User: Which surface does this nanobody cover on its target, a response regulator receiver protein from Methanoregula?

Target sequence: MDKIAVIDDDPSIVEVFSQTLTFFGYDTCTFTDPAVALASLPCEDPAPSLILLDLMMSPITGLQFLEEQKKSTSINGIPVIIVSAWDLPPEDRQRFGGVIADVIRKPVHPRDLAGCIQTALDREKTGSADQQ

Starting nanobody: QVQLVESGGGSVQAGGSLRLSCAASGSIDSINVMAWFRQAPGKGREGVAVIFDDGFAGDAVKGRFTISQDNAKNTLYLQMNSLKPEDTAMYYCAALVDEDGYSRIARADSYDYWGQGTQVTVSS

Predicted starting complex, target first:
């Protein structure tokens, strides 16, 4: 089944998202440190089908994660949903448009989170039907 | 107030099926989320299936269980297929009314009302 990577430096958010996604039949891998995620994701088996990414993290931000993802041949194809209290400026959205599948404002309702993930996964898996 | 009463538990061989029911009464229009939890001896309660008031639903056991409600939302069901010995547990129906609990729908302590439980035993 699909595996979702959850990257947010708040352990409570990571726990809530992981538990919620389990209720909808997803496997999860969770990271509170984006540097650890960057090192670990290329070796995940199975590879994640989608990444949930917070923007405001330290010492590495969500935007810095996206920069490193773009350089990595193993993970640069994994779609990303941004889940953040912050707006994503249009310049950054255009710059990373190849990997960003959606942007969701926090707080997010669990039903809406699961729905957005399924929509993004359906687009990636079936490609041609959803691309029209 | 909401009252919840489970039924349909019993003993079954591995690979078998059971259907659990939960009769809901009282202020049921206020319920936002319903779920089934289970508790094996010596363990905590774990969520196994959830349904929202708009019918959106999911399960934690890779599609083996299906949660549903009747149209009047008086009865919650859990269809349990391909049962395994590790599914042996006391099964509880739970209801979430308080919107503050939405952030932790998989946690038992987020739910406001509980049934008394019904035992499911799966023998090898």
């Amino acid at each position: 089944m699909d595996k979702i990577a959850v990257i947010d430096d708040d352990p409570s958010i990571v726990e809530v998202f992981s538990q919620t996604l389990t209720f909808f039949g997803y496997d999860t891998c969770t990271f509170t440190d984006p540097a650890v995620a960057l090192a670990s994701l290329p070796c995940e088996d199975p590879a994640p089908s989608l990444i949930l990414l917070d923007l405001m993290m330290s010492p590495i931000t969500g935007l810095q994660f996206l920069e490193e993802q773009k350089k990595s041949t193993s993970i640069n194809g994994i779609p990303v949903i941004i889940v953040s209290a912050w707006d994503l400026p249009p310049e950054d959205r255009q710059r990373f448009g190849g990997v960003i599948a959606d942007v969701i404002r926090k707080p997010v309702h669990p039903r809406d989170l699961a729905g957005c993930i399924q929509t993004a996964l359906d687009r990636e898996k079936t490609g041609s039907a959803d691309q029209q | 107030q909401v009252q919840l009463v489970e039924s349909g538990g019993g003993s079954v061989q591995a690979g078998g099926s059971l259907r659990l029911s939960c009769a809901a009464s009282g202020s049921i229009d206020s319920i936002n989320v319903m779920a089934w939890f289970r508790q094996a001896p010596g363990k905590g309660r774990e969520g196994v299936a959830v349904i929202f008031d708009d019918g959106f639903a999911g399960d934690a056991v890779k599609g083996r269980f299906t949660i549903s409600q009747d149209n009047a939302k008086n009865t919650l069901y859990l269809q349990m297929n391909s049962l395994k010995p590790e599914d042996t547990a006391m099964y509880y129906c739970a209801a979430l009314v308080d919107e503050d609990g939405y952030s932790r729908i998989a946690r038992a302590d987020s739910y406001d009302y509980w049934g008394q439980g019904t035992q499911v035993t799966v023998s090898s």

Advisor: It covers a largely helical patch, with hydrophobic V16, F23, F24 and P110 alongside polar Q19, H109 and R111. CDR2 and CDR3 supply most of the contacts. Numbering runs sequentially along each chain, without an antibody scheme. Every structure and binding verdict here is computed, not measured.

User: How does the replacement Y102W in CDR3 fare?

Advisor: It is strongly disfavored by the calculation. The binder's Y102 rests against target H109, and with tryptophan no reliable binding pose emerges. The larger ring may not fit as the loop sits here. The starting design remains the reference, the best so far.

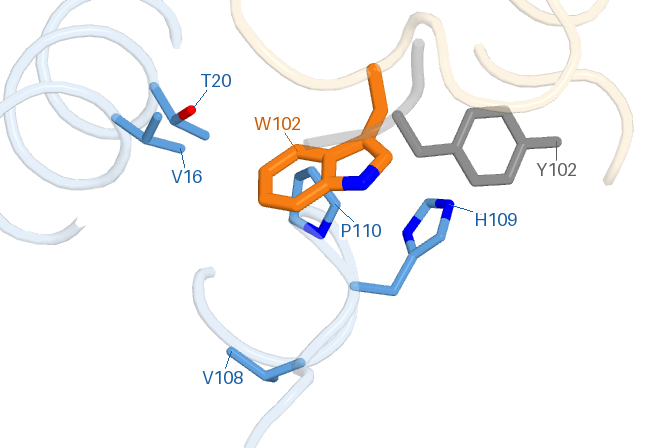
Y102W near target V16, H109 and P110, with the old side chain gray, the new one orange and target residues blue. The close-ups each come from a single predicted structure, whose polar contacts are dashed; the text counts only contacts that most of the models share.

User: What about F56N and G58R in CDR2, with S103K and I105N in CDR3?

Advisor: This candidate is far inferior by the score. In the reference, F56 lies against target F24, R111 and A114, and I105 against F23 and P110, while G58 and S103 only graze the surface. The candidate's placement is uncertain. Turning two hydrophobic contacts polar is a plausible cause, though no replacement is isolated.

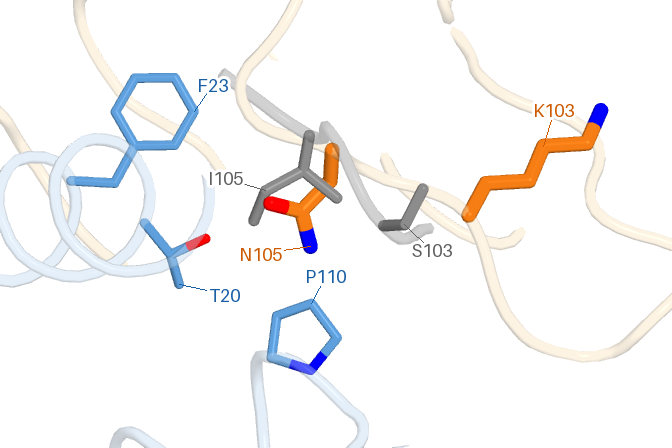
I105N and S103K overlaid on the reference pose, near target T20, F23 and P110.

User: And G58R with the CDR3 replacements V97L and Y102W?

Advisor: The trio is computed to be unfavorable, and it has no dependable pose. V97 has no lasting target contact to lose, and G58 only brushes F23 and F24. Tryptophan again replaces the tyrosine beside H109, although the setback is smaller than with Y102W alone.

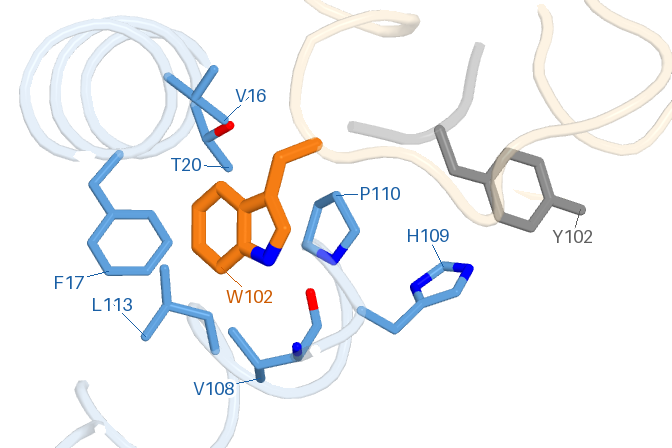
Y102W overlaid on the reference pose, near target V16, F17 and H109.

User: Suppose CDR2 takes A57V and G58Y, and CDR3 takes I105W and A106S.

Advisor: The calculation disfavors that heavily and cannot settle on a pose. Binder I105 and A106 both lean on target F23, so tryptophan may crowd that spot while serine makes it more polar. A57 and G58, which skim F24, also grow, so the cause is unresolved.

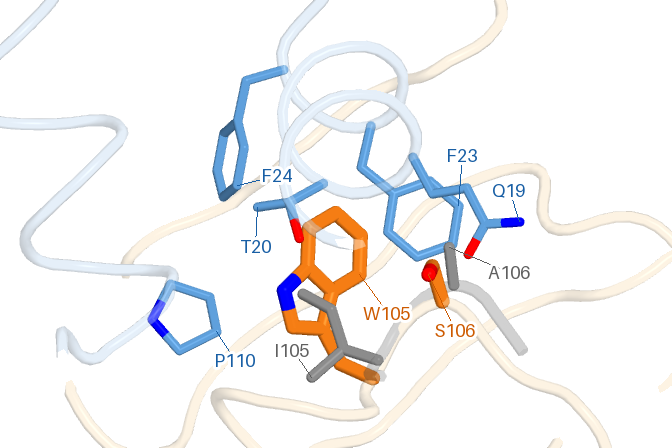
I105W and A106S overlaid on the reference pose, near target Q19, F23 and P110.

User: How about G58Q, D59N and S103M?

Advisor: By the score they are much inferior, with no trustworthy placement. The reference's D59, in CDR2, forms a backbone hydrogen bond with target G25, which asparagine could in principle keep. The other two positions hardly meet the target, so the contacts do not explain the drop.

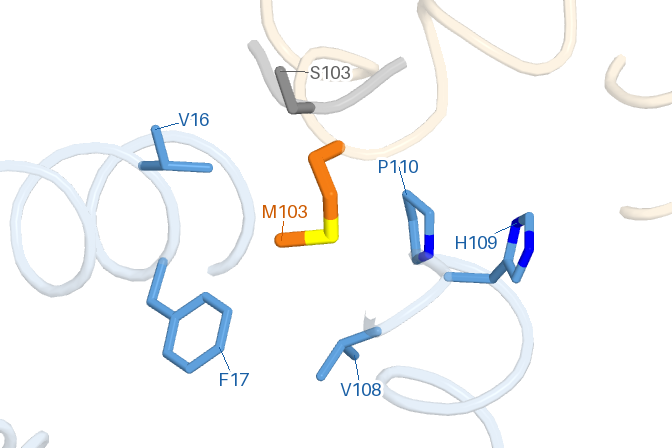
S103M near target V16, F17 and P110.

User: What happens with F56L, A57W and Y102Q?

Advisor: They are computed to be highly unfavorable, and the pose becomes uncertain. The binder gives up the aromatic rings that meet target R111 and H109, and gains bulk near F24. Any of these could be responsible.

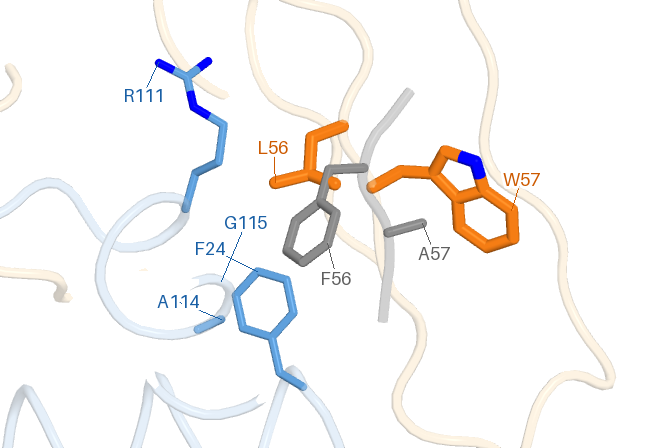
F56L and A57W near target F24, R111 and A114.

User: And I28T in CDR1, together with G58R, S103T and R104N?

Advisor: This candidate is favored by the calculation and becomes the reference. Binder R58 settles against target F24, which glycine only brushed. N104 keeps arginine's contact with V16 and adds a hydrogen bond to Q19. T103 touches only lightly, and T28 makes no steady contact. Elsewhere, binder E99 gains a hydrogen bond to H109 and Y102 now lies against P107, while F56 loses F24. The new contacts may explain the gain, but the credit belongs to the group, especially as G58R also appears in two disfavored candidates.

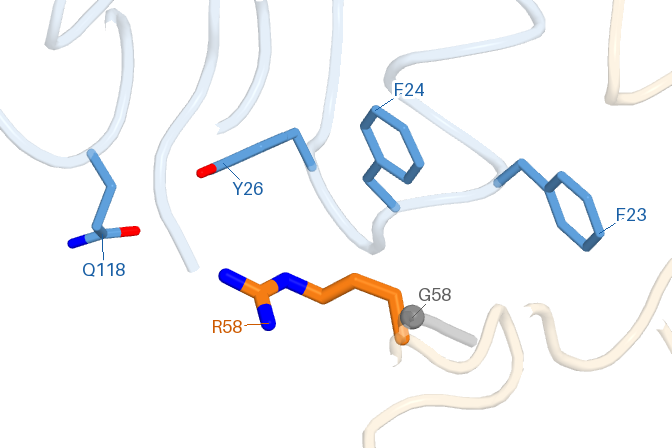
G58R near target F23, F24, Y26 and Q118.

User: From there, what do D59A, I105V and A106L do?

Advisor: They make the design far inferior by the score, without a credible pose. Binder I105 now nestles among target T20, F23, F24 and P110, and A106 sits against Q19 and F23. Valine may underfill the first site and leucine overfill the second. D59 has only glancing contacts by now.

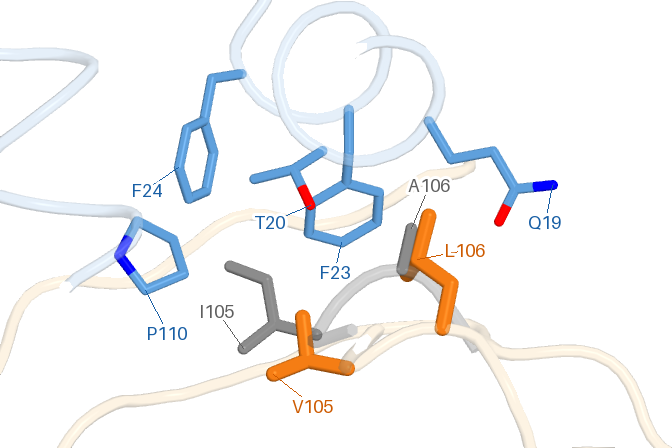
A106L and I105V near target Q19, F23 and F24.

User: What of F56Q, D59E and I105P?

Advisor: That set is sharply disfavored by the calculation, and no clear pose is found. Glutamine removes the ring lying against target R111 and A114, while proline shortens the side chain at F23 and F24 and constrains the CDR3 backbone. Their effects cannot be separated here.

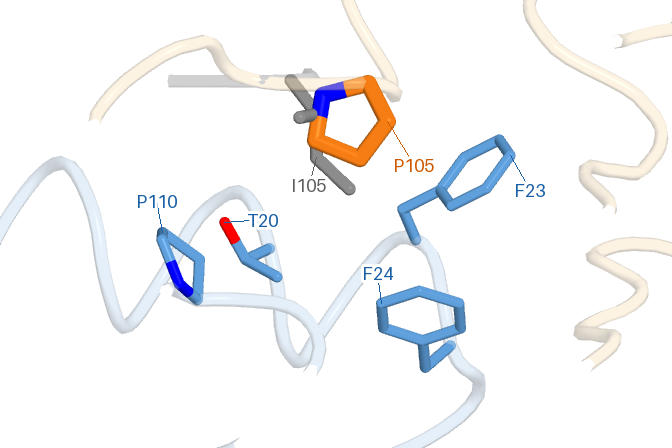
I105P near target T20, F23, F24 and P110.

User: And F56Q alone?

Advisor: It is computed to be very unfavorable, enough by itself to leave the pose in doubt. A flat phenyl ring can lie along target R111 and cover A114, and a flexible polar amide is probably a poor substitute.

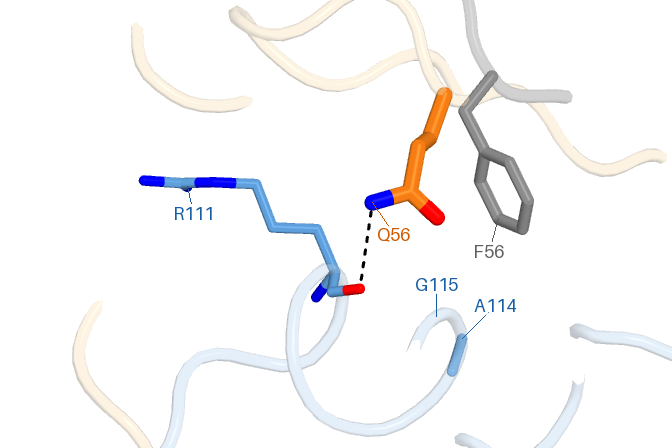
F56Q near target R111, A114 and G115.

User: What does Y102W do on the present reference?

Advisor: Here it is superior by the score and is carried forward. Tyrosine rests on target P107, and tryptophan keeps that contact while reaching V16 and F17. The same replacement is strongly disfavored in the starting design, so the intervening changes presumably position the loop where a broader ring finds hydrophobic surface.

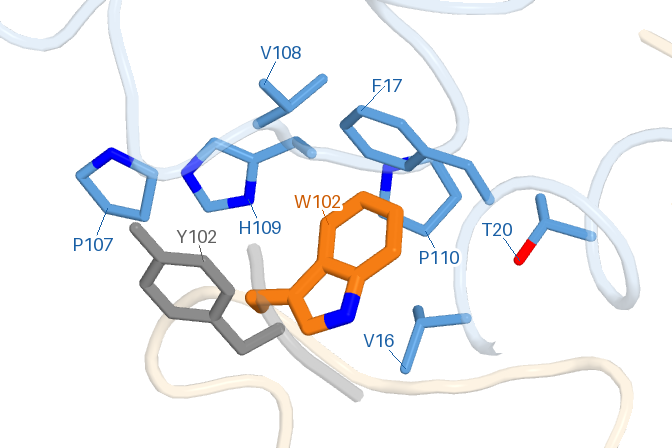
Y102W near target V16, F17 and P107.

User: How do F52L and D59F in CDR2 fare with T103V?

Advisor: The calculation disfavors them by a wide margin and gives no firm placement. Binder F52 spans target F24, P110 and R111, which leucine may cover less well. D59 and T103 are peripheral, but making them hydrophobic could also contribute.

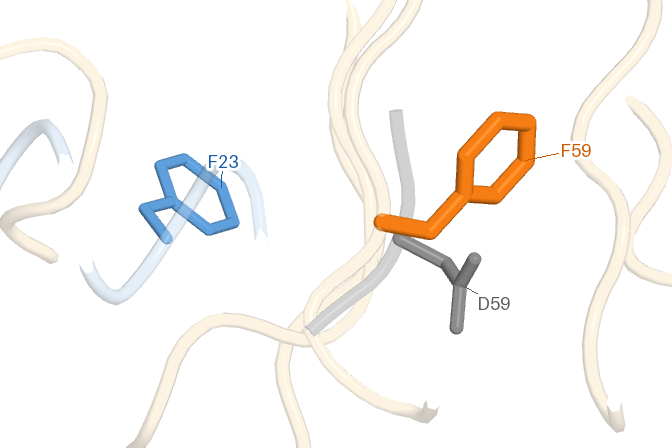
D59F overlaid on the reference pose, near target F23.

User: What if N104R restores the original arginine?

Advisor: The reversal is computed to be unfavorable. Arginine still meets target V16 but loses the hydrogen bond to Q19. Binder W102 also loses F17, D54 no longer lies snugly against R111, and F52 trades P110 for H109. This suggests that the short amide both pairs with Q19 and helps seat neighboring residues.

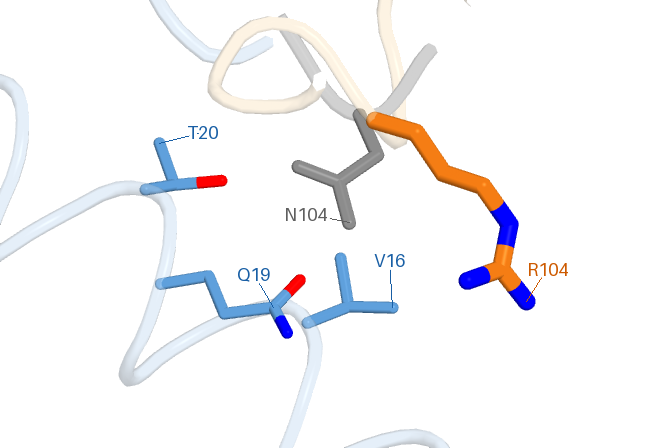
N104R near target V16, Q19 and T20.

User: And V97L, D98E and R107L, all in CDR3?

Advisor: The calculation favors this candidate, which becomes the reference. Binder positions 97 and 98 have no steady target contact before or after, and 107 only grazes Q19 either way. The contacts do not explain the gain, though an effect on loop shape is possible.

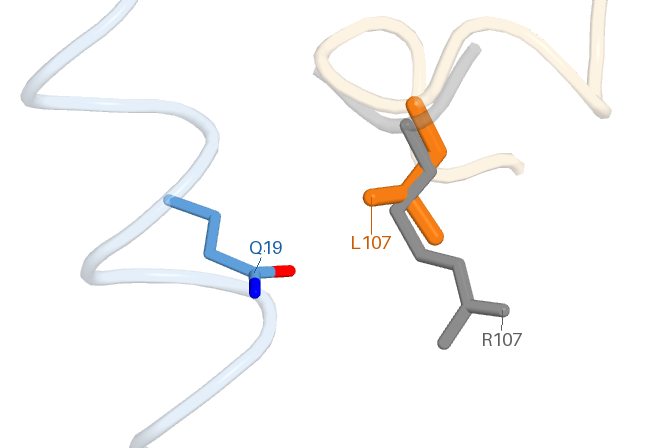
R107L near target Q19.

User: What about F56P?

Advisor: It is greatly inferior by the score. Proline loses the ring's contacts with target R111 and A114, and binder D54 stops nestling against R111. Binder D53 and E99 gain salt bridges to that arginine, but these apparently cannot make up for the loss.

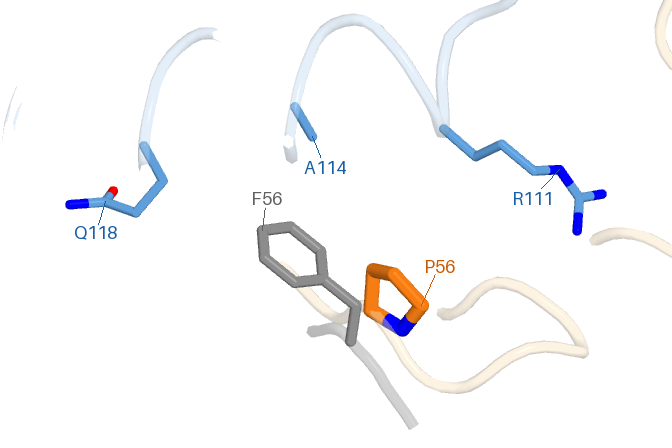
F56P near target R111, A114 and Q118.

User: How do D54E, E99A and A106L come out?

Advisor: They are computed to be severely unfavorable, with no reliable pose. Glutamate lengthens the side chain that forms a salt bridge with target R111, alanine removes the carboxylate beside H109, and leucine adds bulk against Q19 and F23. Each is a plausible cause.

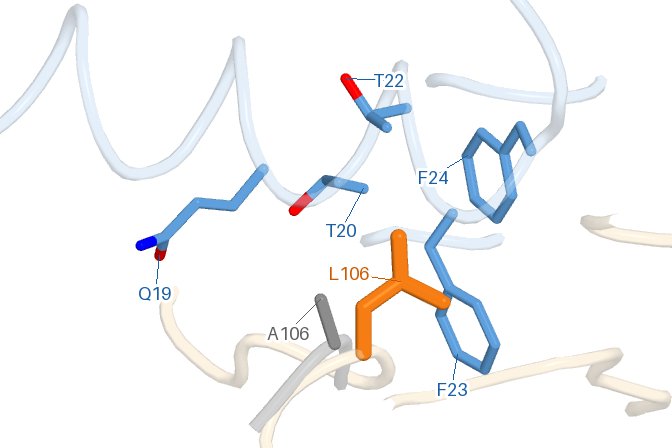
A106L overlaid on the reference pose, near target Q19, T22 and F23.

User: Which design is best overall, and what does this target want?

Advisor: The best carries I28T, G58R, V97L, D98E, Y102W, S103T, R104N and R107L. It is far superior to the start by the score, and its predicted interface is moderately confident.

Its sequence: QVQLVESGGGSVQAGGSLRLSCAASGSTDSINVMAWFRQAPGKGREGVAVIFDDGFARDAVKGRFTISQDNAKNTLYLQMNSLKPEDTAMYYCAALLEEDGWTNIALADSYDYWGQGTQVTVSS

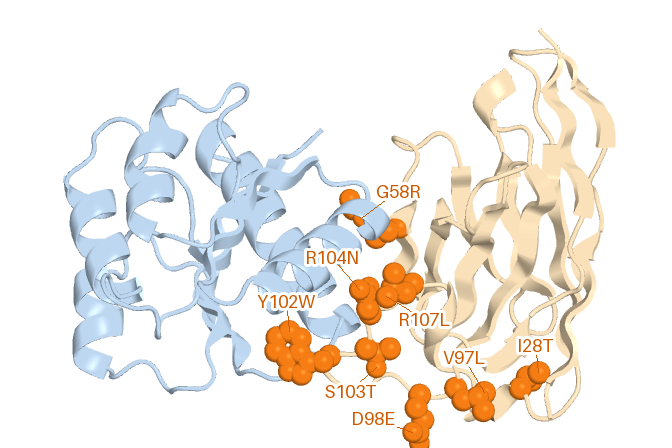
The whole final complex, with the target pale blue, the binder pale orange and side chains that differ from the start as orange spheres.

The predictions favor hydrophobic cover over target F23, F24 and P110, supplied by binder V50, F52, A60, I105 and A106. They favor F56 against R111 and A114 and, in the revised binder, W102 against F17 and P107.

Polar partners surround this core. Binder D54 forms a salt bridge with R111, E99 hydrogen-bonds to H109, and N104 to Q19. R58 lies against F24 and Y26, with hydrogen bonds to the F24 backbone, Y26 and Q118.

Single replacements argue against glutamine or proline at binder position 56, arginine at 104, and tryptophan at 102 in the unaltered starting design. Changes at 52, 54, 59, 99, 105 and 106 are disfavored only in combinations, so keeping those residues is a more tentative preference.